# Side-chain swaps in a minibinder against a Chitinophaga sigma factor

A phenylalanine on one helix of the target, with a lysine one turn away, marked a site where greasy and positively charged side chains lay close together. The target was an ECF-subfamily RNA polymerase sigma-70 factor from Chitinophaga, possibly a single domain of it, and the binder was a 63-residue miniprotein. All structures and changes in binding described here came from computation, not experiment.

Target sequence: MVESVTYLLNRIAYLRDEKAYQSIFLHFHPRLFRFCFSVLKDAEASEEIVSDILLKVWTMDHRLNFIEDIELYLFRAAKNACFTWISQQKRKATTALEDFDTADTNSSAENVYIRNETKREIEYAISTLPQQCQLVFRLAKEEGFSYKRIGAVLDISQNTIESHMRTALKRIRLQLQKYLEGRK

Starting binder sequence: MSEVDRLIRRLGKARFDDDVEAIAELLEAIKRGEVSEETADRALDAIWAFLESLADDDDEEEE

The two are predicted to dock like this:
């Protein structure tokens, strides 16, 4: 992204600059989609949520001035929308059907087309983490968020974040150890 | 190989995605037999050491 995020948001808010919006969209869409997909394991739902969130950037107009940190805002909105969607799905499942089979696996290692075996093993380890643990790890290592910002997105303490990171790294280590031993 | 030695030295000093790439490249080189047994052992030792350091990887706030 060539221009600052703040500059682009101002052009959207006050000039209705469609190219500025396109730049914002292209910058955040893949990141928000990846985040939502890690939670939902549902591409259609994830795209719907991300599209709705980014559409609000366009429709907020001058209200964008009230957002000090657009990145934090967008990821917090994504987290909230994902959890709302999950909650709605649980109610629909309970009300509509008596099927107690859990949604399979937030965790198909083969949901992503990854050619390299090592990268596939690491992604499998990450995708099989408990949900909050996976989110903490991805925000920290994929999005580069500080623990303070992760806490602001997820509403959890720094101690909880540290514990999740330790768990995630241990899971990755264990997965790779098994992979290396299995090549014998 | 200087490339393998560079990857070994880089582990833990770059972004996580770069470290994942380095591990993947080292393991592929070992799998294809592109390195001596001695170099393969050094690479595996470095990968294991890196993974153990991650167990204590608390991202403390930047100073």
């Amino acid at each position: 992204m060539v221009e600052s995020v703040t500059y682009l948001l101002n052009r959207i808010a006050y000039l209705r600059d469609e190219k500025a919006y396109q730049s914002i969209f292209l910058h955040f869409h893949p990141r928000l989609f990846r985040f939502c997909f890690s939670v939902l394991k549902d591409a259609e739902a994830s795209e719907e949520i991300v599209s709705d969130i980014l559409l609000k950037v366009w429709t907020m107009d001058h209200r964008l001035n009230f957002i000090e940190d657009i990145e934090l805002y967008l990821f917090r909105a994504a987290k909230n929308a994902c959890f709302t969607w999950i909650s709605q799905q649980k109610r629909k499942a309970t009300t509509a059907l008596e099927d107690f089979d859990t949604a399979d696996t937030n965790s198909s290692a083969e949901n992503v087309y990854i050619r390299n075996e090592t990268k596939r093993e690491i992604e499998y380890a990450i995708s099989t983490l408990p949900q909050q643990c996976q989110l903490v790890f991805r925000l920290a290592k994929e999005e580069g968020f500080s623990y303070k910002r992760i806490g602001a997105v997820l509403d959890i303490s720094q101690n909880t974040i540290e514990s999740h990171m330790r768990t995630a790294l241990k899971r990755i280590r264990l997965q790779l150890q098994k992979y290396l031993e299995g090549r014998k | 190989m200087s490339e393998v030695d560079r990857l070994i030295r880089r582990l833990g000093k770059a972004r996580f995605d770069d470290d994942v790439e380095a591990i993947a490249e080292l393991l592929e080189a070992i799998k294809r037999g592109e390195v001596s047994e001695e170099t393969a052992d050094r690479a595996l030792d470095a990968i294991w050491a890196f993974l153990e350091s991650l167990a204590d990887d608390d991202d403390e706030e930047e100073e």

The binder initially used its second and third helices. On helix 2, Phe16 lay against target Phe137 and Lys141, Val20 against Ile122, Ala24 against Thr118 and Lys119, and Leu27 against Thr118 and Leu180, while Glu21 formed a salt bridge with Lys119. On helix 3, Trp48 met target Gln177 and Leu180, Leu51 met Arg173 and Leu176, and Leu54 met Leu169. In the following loop, binder Asp58 paired with target Arg166.

Every swap was made in the binder, and each design was built on and compared with the best so far, called the working design.

## 1. K31R

When K31R was introduced into the starting design, predicted binding declined. Binder Lys31, on helix 2, had only grazed target Glu117 and Arg183. Arginine keeps the positive charge but carries it on a broader, flatter group. The variant could not be placed reliably on the target, and the faint original contacts did not explain the decline. The swap was dropped.

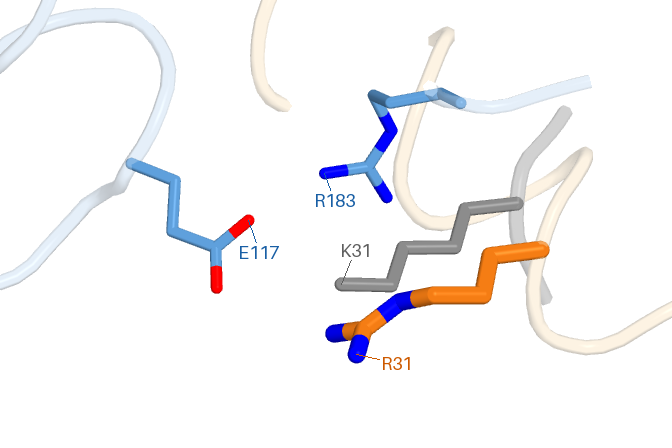
K31R near target Glu117 and Arg183, with the old side chain in gray, the new one in orange and target residues in blue. Here and below, any dashes link polar atoms that lie close in one sampled model; only those that persist from model to model count as bonds in the text.

## 2. A24I, L44A and E61D

Predicted binding with A24I, L44A and E61D worsened. Binder Ala24 had sat against target Thr118 and Lys119, where a branched isoleucine may have lacked room. Leu44 on helix 3 and Glu61 in the tail had no consistent target contact, although trimming a leucine could loosen the binder's own fold. No dependable bound structure emerged to separate these possibilities, and none of the swaps was kept.

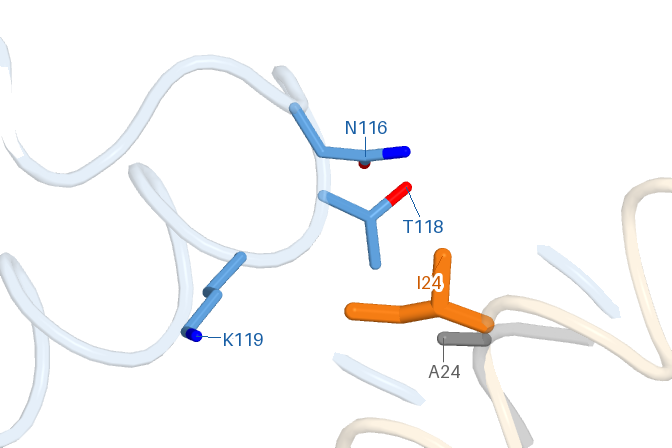
A24I beside target Asn116, Thr118 and Lys119.

## 3. E21W and A55Y

The E21W and A55Y variant was predicted to bind the target worse. Tryptophan removed the negative charge that binder Glu21 had offered target Lys119, while tyrosine put a large ring on helix 3 where Ala55 had just brushed target Arg173. Either the missing salt bridge or the added bulk could have been responsible, but the variant's position on the target was uncertain. The working design was unchanged.

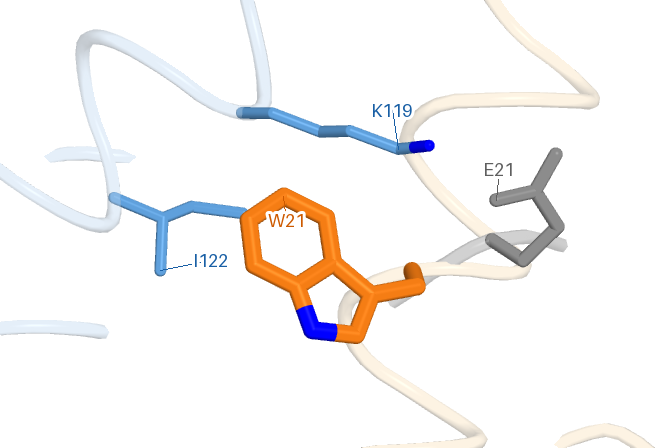
E21W with target Lys119 and Ile122.

## 4. V20M, L27K and D59W

Under V20M, L27K and D59W, the modelled interface became weaker. Binder Val20 had rested on target Ile122, Leu27 on Thr118 and Leu180, and Asp59 had lain at the fringe of Lys141 and Tyr147. Lysine at position 27 brought a charge to a largely nonpolar contact, a plausible penalty. The longer methionine and bulky tryptophan could also have contributed, and no trustworthy complex was obtained. All three were discarded.

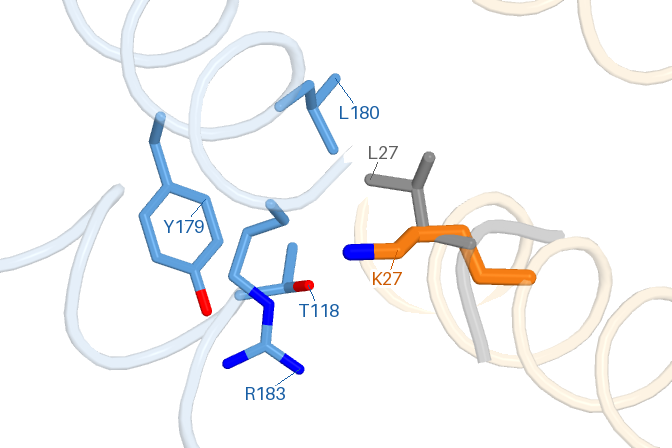
L27K among target Thr118, Tyr179, Leu180 and Arg183.

## 5. D57E and E61N

The pairing of D57E and E61N was predicted to be a roughly neutral change. Neither tail position had held a consistent contact before. The longer Glu57 reached target Lys141 and formed a salt bridge, while Asn61 stayed free. Meanwhile, binder Asp58 lost its bridge to target Arg166. The tail appeared to have traded one charge pair for another, and the starting sequence remained the working design.

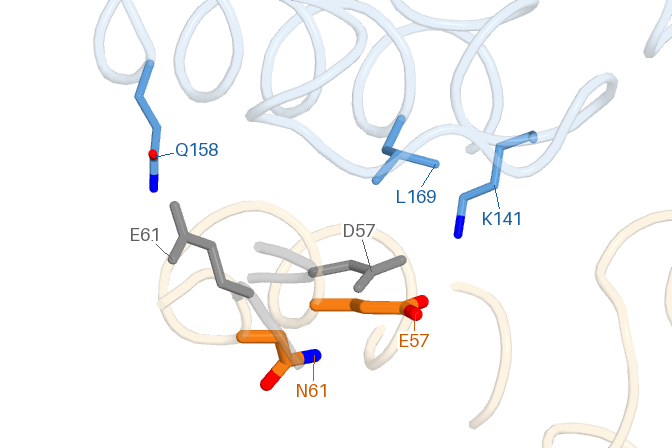
D57E and E61N, with target Lys141, Gln158 and Leu169.

## 6. D17E, A24I and E61M

With D17E, A24I and E61M in place, the target was predicted to be engaged less well than by the working design. Binder Asp17, on helix 2, had been in marginal contact with target Lys141, and Glu61 had no regular partner. Isoleucine again replaced the small alanine facing target Thr118 and Lys119. Crowding there was a reasonable suspicion, but the swap had not been isolated and the binding geometry was unresolved. The set was rejected.

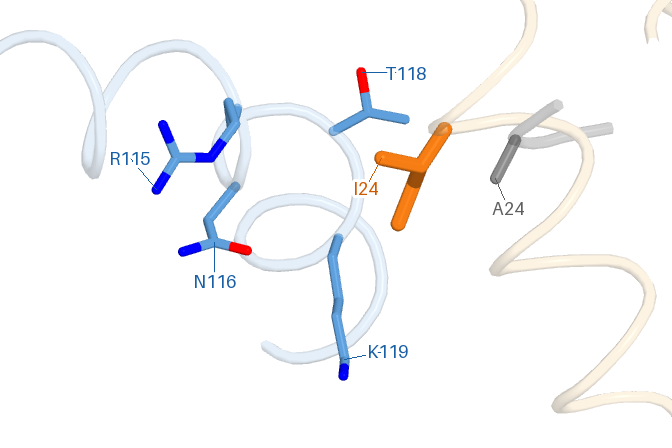
A24I next to target Arg115, Asn116, Thr118 and Lys119.

## 7. K31R and A55E

When K31R and A55E entered the working design together, predicted binding fell. Both binder positions had been peripheral, Lys31 near target Glu117 and Arg183, and Ala55 near Arg173. Glutamate might in principle have paired with Arg173, but no reliable complex supported that. K31R had already been unfavorable alone in this background, so the contribution of A55E stayed unknown. Neither was retained.

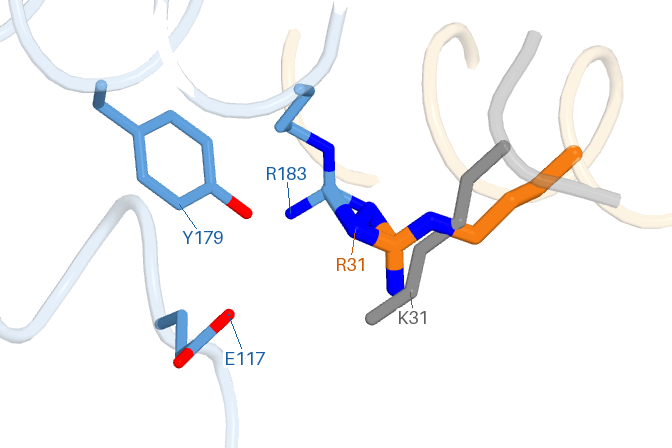
K31R with target Glu117, Tyr179 and Arg183.

## 8. A24V, L54Y and D58N

Binding with A24V, L54Y and D58N was predicted to worsen. Each swap altered an existing contact. Valine added branching against target Thr118 and Lys119, tyrosine replaced the leucine resting on target Leu169, and asparagine removed the charge that had paired with target Arg166. The variant found no well-defined placement, so the cost could not be divided among them, and it was set aside.

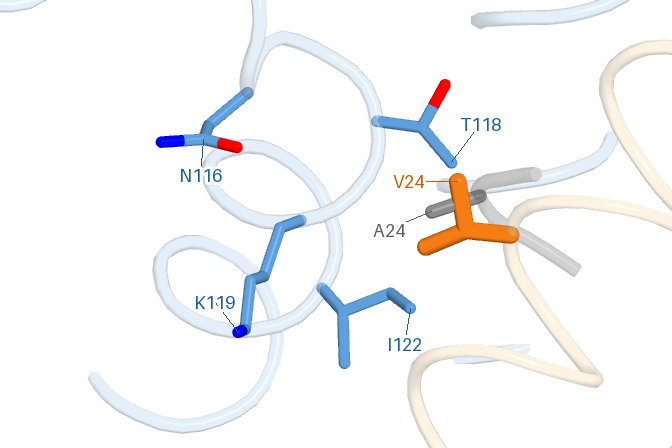
A24V facing target Asn116, Thr118, Lys119 and Ile122.

## 9. L51Y, E52Y and E61V

The L51Y, E52Y and E61V variant bound the target worse in the prediction. Binder Leu51 had fitted against target Arg173 and Leu176, Glu52 had skimmed Arg173, and Glu61 had been free. Adjacent tyrosines may have overfilled this face of helix 3, and losing the glutamates reduced the negative charge offered to a basic surface. Without a credible bound structure, both ideas remained inferences. The swaps were not carried forward.

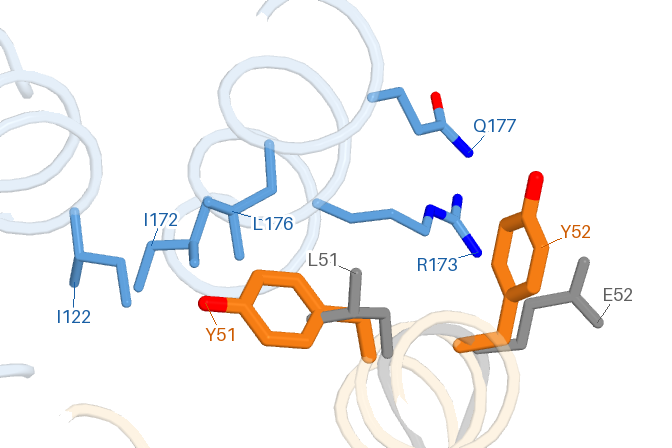
L51Y and E52Y, laid onto the earlier design's pose, near target Arg173, Leu176 and Gln177.

## 10. K31R, E52Y and D59M

Under K31R, E52Y and D59M, the computed interface weakened. All three binder positions had made only glancing contacts: Lys31 with target Glu117 and Arg183, Glu52 with Arg173, and Asp59 with Lys141 and Tyr147. Removing acids near basic residues may have hurt, although K31R alone had sufficed for a decline. The variant's placement was again unreliable, and the working design stood.

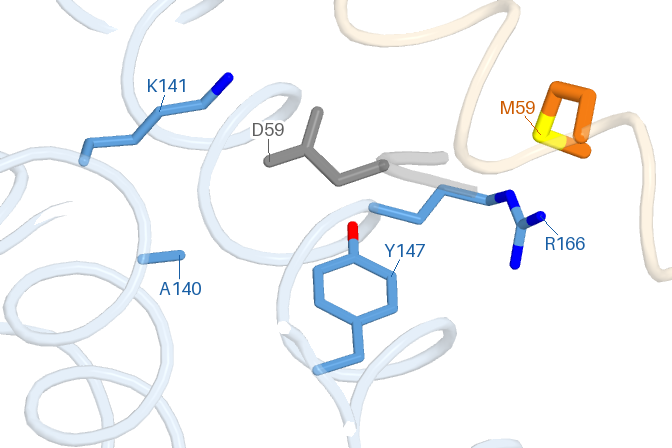
D59M, laid onto the earlier design's pose, near target Lys141, Tyr147 and Arg166.

## 11. F16I, L51V and A55E

The combination of F16I, L51V and A55E probably gave a worse binder, according to the prediction. Isoleucine removed the binder's aromatic ring from target Phe137 and Lys141, and valine shortened the side chain meeting Arg173 and Leu176. Glutamate added a charge at the edge of Arg173. Thinner nonpolar contact on both helices was a plausible cause, though no firm model of the complex could confirm it. The swaps were dropped.

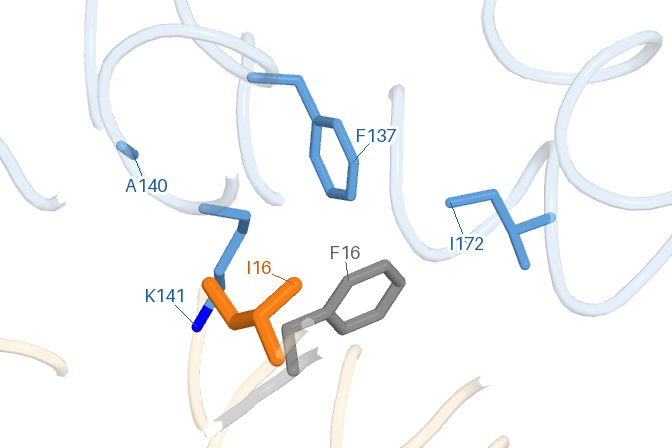
F16I, laid onto the earlier design's pose, with target Phe137, Lys141 and Ile172.

## 12. L27V

With L27V in place, the target was predicted to be engaged far better than by the working design. Binder Leu27 had touched target Thr118 and Leu180. The shorter valine kept both and added Tyr179 as the binder shifted on the target.

Neighboring binder Glu28 gained hydrogen bonds to the side chain and backbone of target Thr118, although it also came close to the like-charged Glu117. Binder Val20 lost its hold on target Ile122, and Leu51 on Leu176. A compact, still nonpolar side chain apparently let this part of helix 2 settle into a fit that outweighed those costs. The variant became the working design.

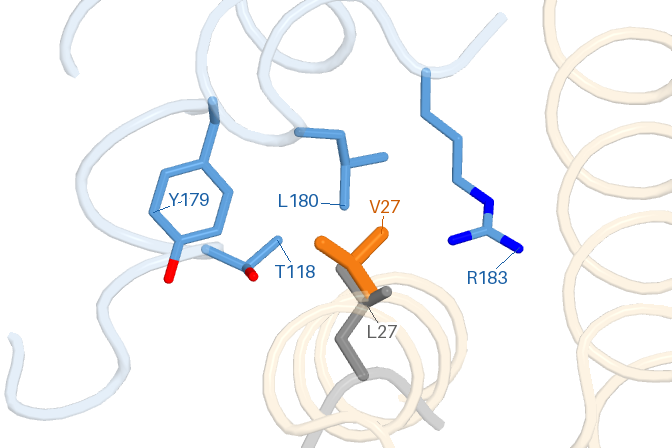
L27V with target Thr118, Tyr179, Leu180 and Arg183.

## 13. E21D and A24I

When E21D and A24I were introduced into the new working design, predicted binding declined steeply. Binder Glu21 had both lain along target Lys119 and formed a salt bridge with it, and aspartate offered the same charge with less reach. Isoleucine once more enlarged the alanine against target Thr118 and Lys119. Both swaps thus disturbed the fit around the same lysine, which may explain the size of the loss, but no convincing bound structure remained. Both were rejected.

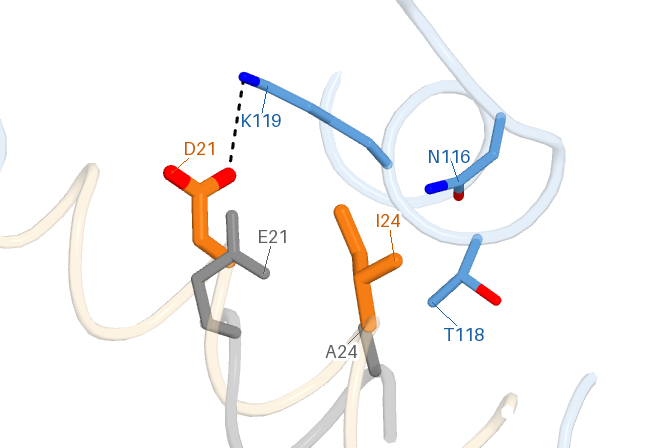
A24I and E21D near target Asn116, Thr118 and Lys119.

## 14. K31R, D56H and D57P

Predicted binding with K31R, D56H and D57P improved. In the shifted arrangement, binder Lys31 already lay against target Tyr179 and hydrogen-bonded to its backbone, and arginine preserved both interactions. His56 gave up the faint contact that Asp56 had made with target Arg166. Pro57 lay against target Tyr147, where the aspartate had had no consistent partner. Elsewhere, binder Glu52 lost a salt bridge to target Arg173, and Asp59 lost contact with Tyr147.

Proline stiffens a loop and sits well against aromatic rings, which may have helped, but no single swap could be credited. K31R, unfavorable in the starting design, was at least compatible with a gain in this setting. All three were carried forward.

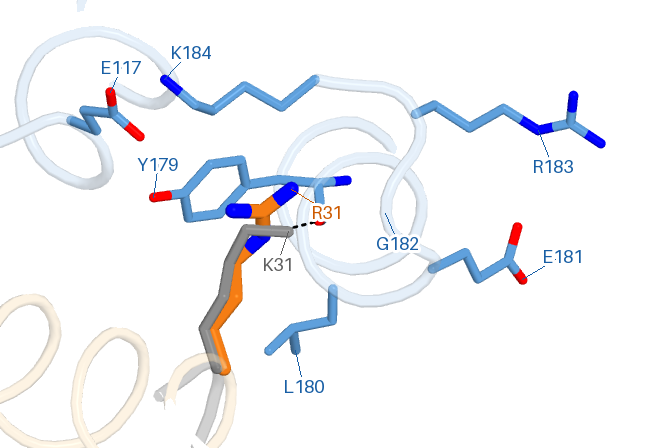
K31R with target Glu117, Tyr179, Leu180 and Arg183.

## 15. V20F

The V20F variant was predicted to bind the target worse. In the working design, binder Val20 only brushed target Lys119 and Ile122. Phenylalanine reached Ile122, Phe137 and Lys141, and the backbone of binder Leu54 gained a hydrogen bond to target Tyr147. However, binder Glu21 no longer lay snugly along Lys119. The large ring may have disturbed the seating of helix 2, though the contacts did not fully explain the result. Valine was retained.

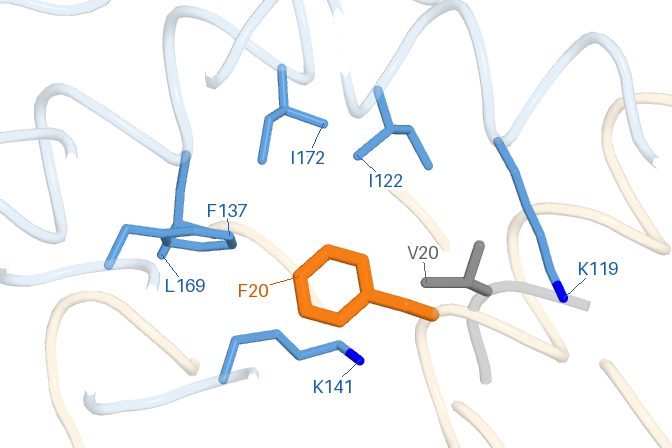
V20F among target Lys119, Ile122, Phe137 and Lys141.

## 16. F16W and A55L

Under F16W and A55L, the modelled interface became stronger. Binder Trp16 kept the phenylalanine's contacts with target Phe137 and Lys141 and extended to Ile172. Ala55 had by then rested on target Arg166, and leucine kept that contact while adding Leu169. Binder Asp17 also gained a salt bridge with target Arg34. Both larger side chains seemed to cover adjoining nonpolar surface without giving up existing partners, although their separate contributions were unknown. Both were kept.

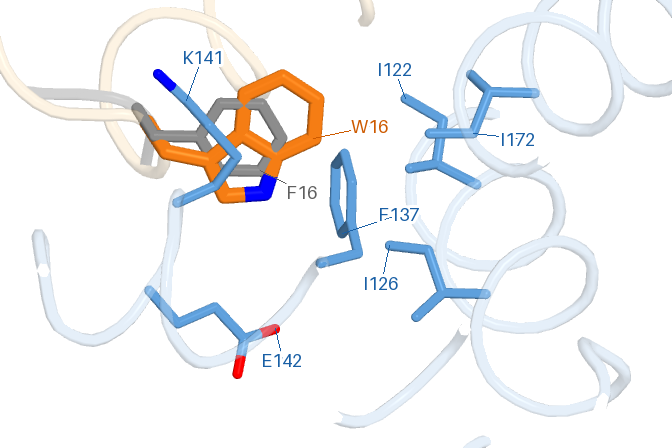
F16W with target Ile122, Phe137, Lys141 and Ile172.

## The resulting binder

The best design carried F16W, L27V, K31R, A55L, D56H and D57P. It was predicted to bind far better than the starting design, with a confidently modelled interface.

Final binder sequence: MSEVDRLIRRLGKARWDDDVEAIAELVEAIRRGEVSEETADRALDAIWAFLESLLHPDDEEEE

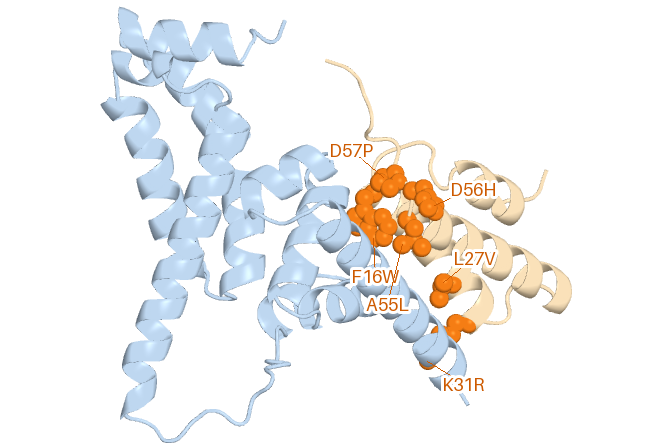
The final complex, with the target in pale blue, the binder in pale orange and side chains that differ from the start as orange spheres.

## What the predictions favored at this site

Around target Thr118, Lys119, Tyr179 and Leu180, the predictions favored a close fit by helix 2. A compact, nonpolar valine at binder position 27 was the only swap to give a gain on its own. The final interface also used Ala24 against Thr118 and Lys119, Glu21 paired with Lys119, Glu28 hydrogen-bonded to Thr118 and Tyr179, and Arg31 bonded to the Tyr179 backbone.

Larger nonpolar side chains were favored elsewhere: binder Trp16 over target Phe137, Lys141 and Ile172, and Leu55 against Arg166 and Leu169, a pair tested only together. Binder Trp48, which was never varied, covered target Arg173, Leu176 and Gln177, supported by Leu51 on Arg173 and Leu54 on Lys141 and Leu169. At the edges, binder Pro57 met target Tyr147 and Asp17 paired with Arg34.

The predictions argued against phenylalanine at binder position 20, despite its added contacts. They also suggested avoiding branched residues at 24, a charge at 27, and the replacement of Glu21 or Leu51, although those swaps appeared only in combinations. Overall, they favored small side chains along the middle of helix 2, with bulk added only where nonpolar target surface lay within reach.